# Editing a minibinder against a PIN family toxin

The target is a putative PIN family toxin component of a toxin-antitoxin system from Sphingomonadales.

Target sequence: MYVLDTNILVAALWSRSGASYRIIQSALQGELHYAVSVALVLEYEAVLNRAAMREASWASKVELDQVLDALVGRARRIMPIRTKLRPTLSDPADDMVLECAVQAGADAIVTMNVRDFLPARELYRVDVIKPGELFLRLEGGETK

Starting binder, 63 residues: NPSANGLDGFIPDDPTVKFLYRRIRSLFREAVSAGPEDAERVEREIEAGYGELERYEAWLRRQ

Here is the predicted structure of the unmutated complex.
């Protein structure tokens, strides 16, 4: 079980040639187990609706909406959030990712910015990995 | 490596699945604006939406 930081979705919709794209593809194909919360879904929506994202993405506006629809529809939902750990991280938006991950019992948070989540590894026993590491776990079948 | 699952991997083909996905996301948006007295009702509607999706996809696998 994983929680995807918002920047994974951004990276996947910006470029089809990276690990983030492969991770989102695996999620939409039912090959990755991931969780979302109400707060996290709204952050995904807010980021994908930014003009820069819509202009730079390889996906059309309609396709961005369809990807988000499918991503939410295939997720494990975590509701309501009962975990109260704010403030823990420098950015309150990262705390919402952490709360979802802790309550879901996630194996890891997947993020482009592992540094942003370092306190979580010590305090909450939640692993924090980059998309490249997750991709290797999924592709190779190797476990840590 | 060219993706055989480019748009197909992200965009489902089945119209009922698309509708249910969109409905579930709409309910997530409603959950944001729900006051304390509506929060539990909206949560139950989201759970029902996921249940409907699961039943429909199970039916598709049997066809």
């Amino acid at each position: 079980m994983y929680v995807l930081d918002t920047n994974i979705l951004v990276a996947a919709l910006w470029s089809r040639s990276g690990a983030s794209y492969r991770i989102i593809q695996s999620a939409l194909q039912g090959e990755l187990h991931y969780a979302v919360s109400v707060a996290l879904v709204l952050e995904y929506e807010a980021v994908l609706n930014r003009a820069a994202m819509r202009e730079a993405s390889w996906a059309s506006k309609v396709e961005l909406d369809q990807v988000l629809d499918a991503l939410v529809g295939r997720a494990r939902r975590i509701m309501p959030i009962r975990t109260k750990l704010r403030p823990t991280l420098s950015d309150p938006a990262d705390d919402m990712v952490l709360e979802c991950a802790v309550q879901a019992g996630a194996d890891a948070i997947v993020t482009m910015n592992v540094r942003d989540f370092l306190p979580a590894r010590e305090l909450y026993r939640v692993d924090v990995i980059k998309p490249g590491e997750l991709f290797l776990r999924l592709e190779g079948g190797e476990t840590k | 490596n060219p993706s055989a699952n480019g748009l197909d991997g992200f965009i489902p083909d089945d119209p009922t699945v698309k509708f249910l996905y969109r409905r579930i996301r709409s309910l997530f948006r409603e959950a944001v604006s729900a006051g304390p007295e509506d929060a539990e009702r909206v949560e139950r509607e989201i759970e029902a939406g996921y249940g409907e999706l699961e039943r429909y996809e199970a039916w598709l696998r049997r066809q």

All structures and binding outcomes here are computed predictions, with no experiment behind them.

The site is largely helical. Binder helix 1 lies across target residues D65 to R74 and reaches a nonpolar patch around target V38 and L42. Helix 2 meets the target loop carrying R77, M79 and P80, while the binder's N-terminal loop lies near target Y21 and E63.

Each round edits the baseline, the best design so far. Residues belong to the binder unless marked as the target's.

## Round 1: N5D

We begin with N5D, which leaves predicted binding essentially unaffected. Loop residue N5 only grazes target Y21, and aspartate makes no lasting contact, so there appears to be little to lose. N5 stays.

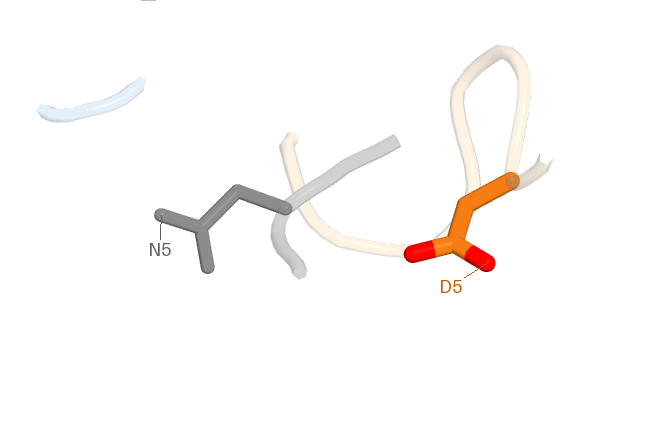
N5D, with the old binder laid onto the new pose: old side chain gray, new orange, and no target residue (otherwise blue) near enough to draw. Dashes in these pictures mark polar contacts in a single prediction; some don't hold up in repeat predictions, and the text doesn't count them.

## Round 2: G6I

Compared with the baseline, the binder carrying G6I shows about the same predicted affinity. Glycine in this loop scarcely reaches target Y21. Isoleucine packs against target Y21 and W58, and its backbone hydrogen-bonds to that tyrosine. The added contacts bring no clear benefit, and G6 stays.

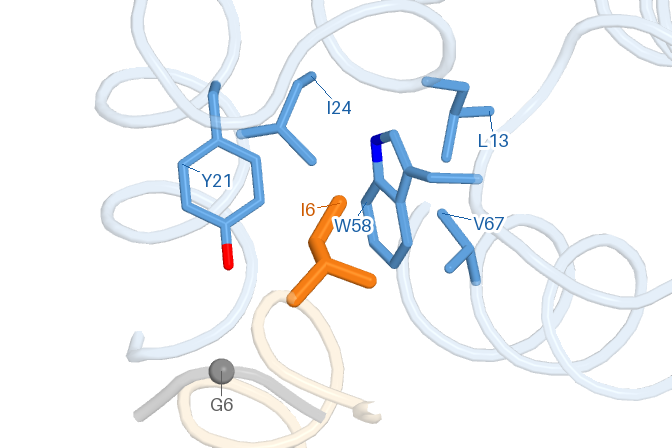
G6I with target L13, Y21, I24, W58 and V67.

## Round 3: G6I and I46E

The predicted affinity with G6I and I46E trails that of the baseline. In helix 2, I46 rests against target M79; the variant cannot be placed reliably, so its contacts are unknown. Since G6I alone is neutral, the likely cost is putting a charge beside methionine. Neither edit is kept.

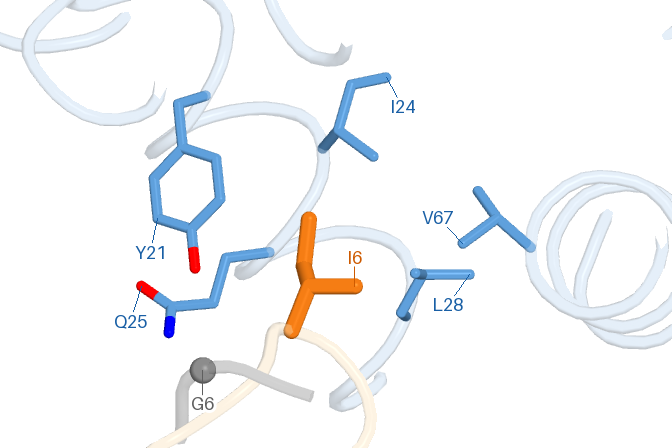
G6I, laid onto the earlier design's pose, with target Y21, I24, Q25, L28 and V67.

## Round 4: I24V

With I24V, the modelled association seems to hold. Both side chains only brush target V72 from helix 1, which may be why removing one carbon matters little. The baseline keeps I24.

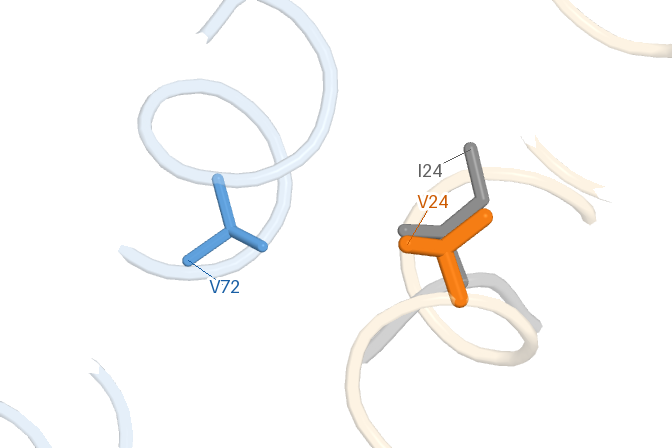
I24V with target V72.

## Round 5: Y50F

With Y50F present, the binder's hold is expected to loosen sharply. Y50, in helix 2, packs against target G73 and R77 and hydrogen-bonds to the backbone of target V72. The variant yields no dependable pose. Phenylalanine lacks only the hydroxyl, suggesting that this hydrogen bond is an anchor. Y50 stays.

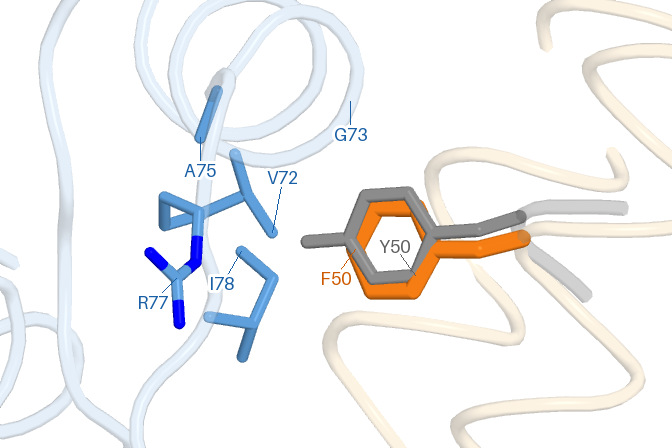
Y50F with target V72, G73, A75, R77 and I78.

## Round 6: V32F

The V32F variant is predicted to bind better. Valine in helix 1 touches only target L42, whereas phenylalanine spans target V38, A39 and L42. The larger ring plausibly shields more of this nonpolar patch from water. V32F joins the baseline.

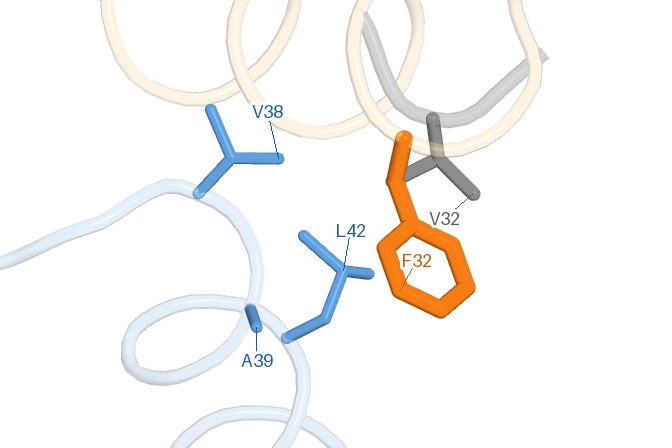
V32F with target V38, A39 and L42.

## Round 7: Y21F

Here we examine Y21F, and computed binding is about unchanged. Either ring, projecting from helix 1, lies against target D69, A70, G73 and R74. The hydrogen bond to target R74 disappears, so this hydroxyl, unlike that of Y50, looks dispensable. The baseline retains Y21.

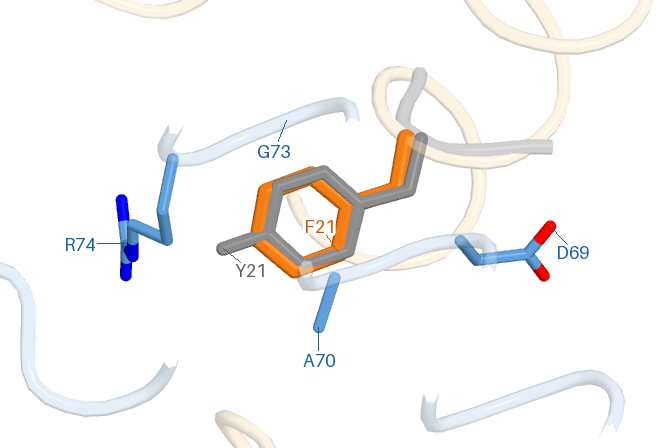
Y21F with target D69, A70, G73 and R74.

## Round 8: F28E and A31V

Relative to the baseline, the binder carrying F28E and A31V shows a large loss of predicted affinity. In helix 1, F28 nestles among target V36, S37, V38, V41 and V72; glutamate keeps only target V38. Position 31 touches that same valine before and after. The pose shifts, and Y21 loses its hydrogen bond to target R74.

A carboxylate in a mostly nonpolar pocket is the likelier cause, though neither edit is tested alone. Both are dropped.

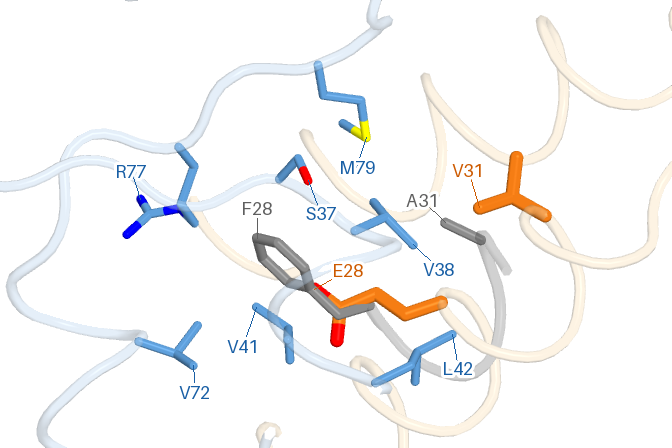
F28E and A31V with target S37, V38, V41, L42, V72, R77 and M79.

## Round 9: D8A and P12V

The predicted affinity conferred by D8A and P12V exceeds that of the baseline. Neither original loop residue has a stable contact. A8 now packs against target E63, V12 remains unengaged, and I11 replaces F10 against target L28.

Removing a negative charge near glutamate may help, as may freeing the backbone from proline, but the effects cannot be separated. Both edits are carried forward.

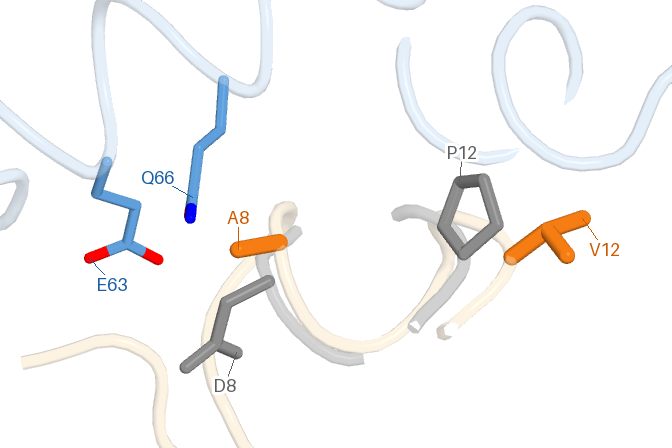
D8A and P12V with target E63 and Q66.

## Round 10: Y21W and E47R

With Y21W and E47R, the modelled association seems to deteriorate greatly. Tryptophan keeps the packing of Y21 but loses the hydrogen bond to target R74. In helix 2, E47 forms a salt bridge with target R77 and touches target M79; arginine does neither. I46 and Y50 also lose packing there, although Y50 gains target I78.

Repulsion between arginines is plausible, but the bulkier ring may contribute. Neither edit is kept.

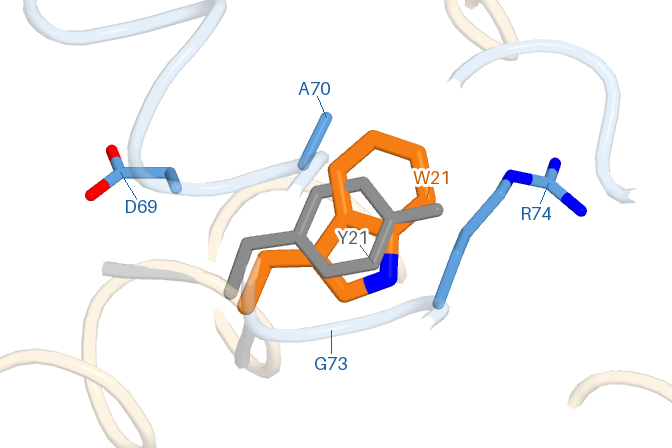
Y21W with target D69, A70, G73 and R74.

## Round 11: I11Y

Given I11Y, the binder's hold is expected to loosen. Loop residue I11 fits against target L28, Q66, V67 and A70, while tyrosine retains only target Q66. The salt bridge from E57 to target R74 also goes. A branched aliphatic side chain seems to suit this surface better than a long ring with a polar tip. I11 stays.

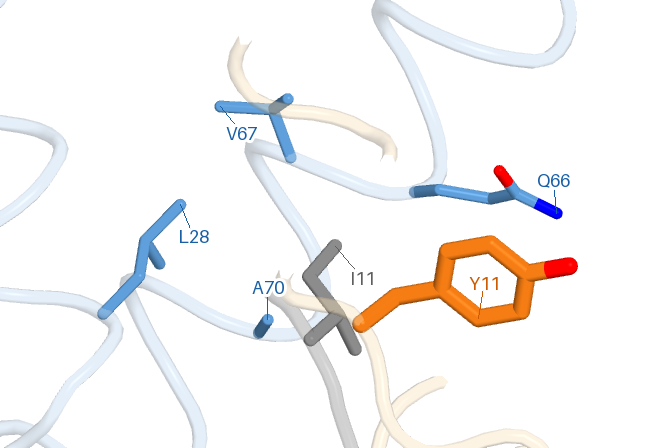
I11Y with target L28, Q66, V67 and A70.

## Round 12: Y21F

On the present baseline, the Y21F variant is predicted to bind better. The ring again keeps its packing and gives up the hydrogen bond to target R74. Meanwhile the loop rearranges: A4 meets target E63 and L64, and N5 hydrogen-bonds to the backbone of target A12, while L7 and I11 shed some contacts.

This edit is neutral before D8A and P12V, so its value appears to depend on that loop. Y21F is carried forward.

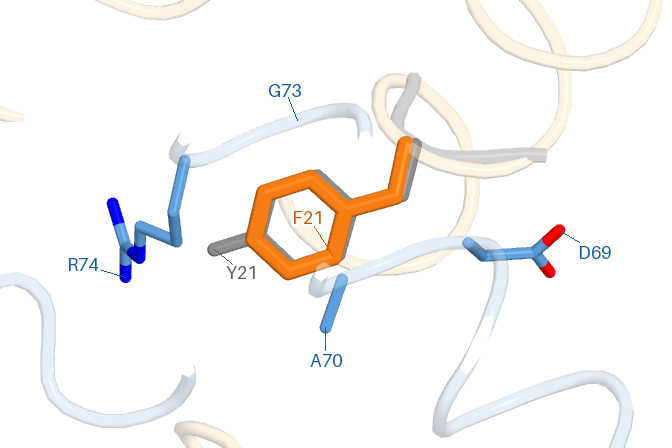
Y21F with target D69, A70, G73 and R74.

## Round 13: E43D

Here we consider E43D, which diminishes predicted binding. In helix 2, E43 packs against target P80; the shorter aspartate instead forms a salt bridge with target R77. The pose shifts, and the recent A4 and N5 contacts vanish as L7 gains others. The new bridge apparently cannot compensate, and E43 stays.

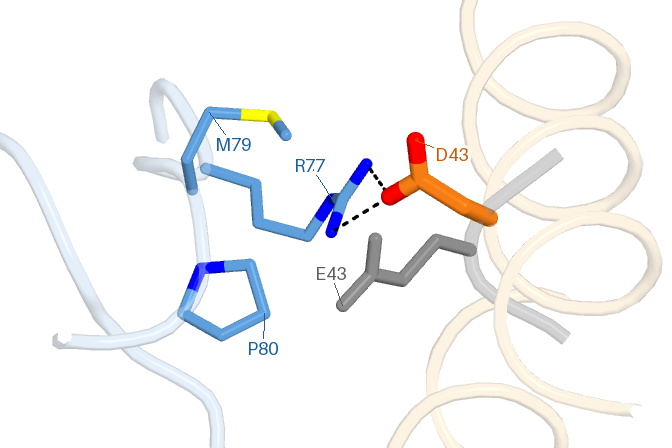
E43D with target R77, M79 and P80.

## Round 14: A31F

Against the baseline, the binder carrying A31F shows little change in predicted affinity. Phenylalanine keeps alanine's contact with target V38 and adds target M79, while F28 loses target S37. There seems to be room for bulk but no reward, so A31 stays.

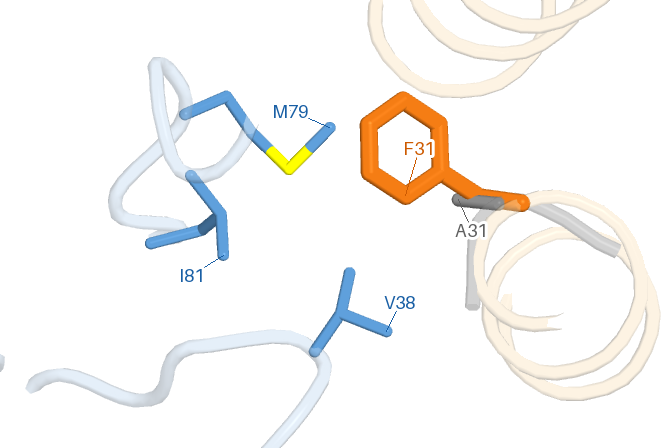
A31F with target V38, M79 and I81.

## Round 15: F32I

The computed affinity with F32I falls below the baseline's. Both side chains touch target V38 and L42, so their partners alone do not explain the loss. Nearby, R25 trades packing against target V72 for a hydrogen bond to the backbone of target D65. A ring may cover the patch better than either isoleucine or valine. F32 stays.

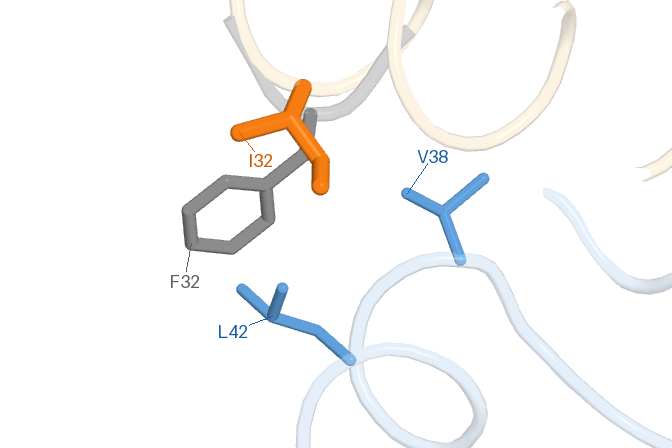
F32I with target V38 and L42.

## Round 16: R25H

With R25H, the modelled association seems to weaken severely. From helix 1, R25 forms salt bridges with target E45, D65 and D69 and packs against target L68 and V72. Histidine contacts only target E45, and the pose shifts. Shorter and mostly uncharged, it probably cannot satisfy this acidic cluster. R25 stays.

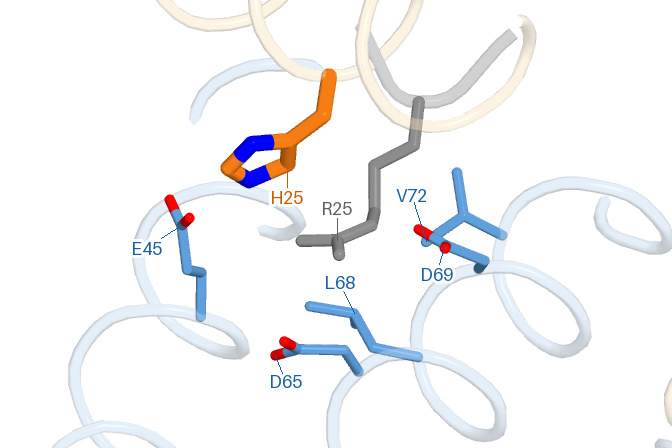
R25H with target E45, D65, L68, D69 and V72.

## The resulting design

The best design carries D8A, P12V, Y21F and V32F. It is predicted to bind far better than the start, with a confidently modelled interface.

Final sequence: NPSANGLAGFIVDDPTVKFLFRRIRSLFREAFSAGPEDAERVEREIEAGYGELERYEAWLRRQ

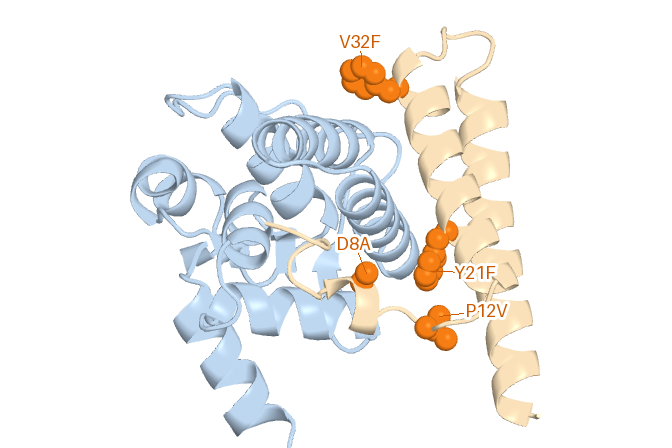
The final complex, target pale blue and binder pale orange, with side chains that differ from the start as orange spheres.

## What this target wants

In helix 1, the predictions favor arginine at 25 for the target's acidic cluster, and phenylalanines at 28 and 32 for its nonpolar patch. Phenylalanine is preferred at 21 once the loop carries A8 and V12, and that loop does better with isoleucine than tyrosine at 11.

In helix 2, they favor tyrosine at 50, hydrogen-bonded to the target backbone, and glutamate over aspartate at 43. Paired edits suggest, less firmly, a nonpolar residue at 46 and an acid at 47 facing target R77.

The predictions argue against removing the Y50 hydroxyl or shrinking R25 or F32, and probably against acids at 28 or 46 and a positive charge at 47. Extra bulk at 6 or 31 adds contacts without improving predicted binding.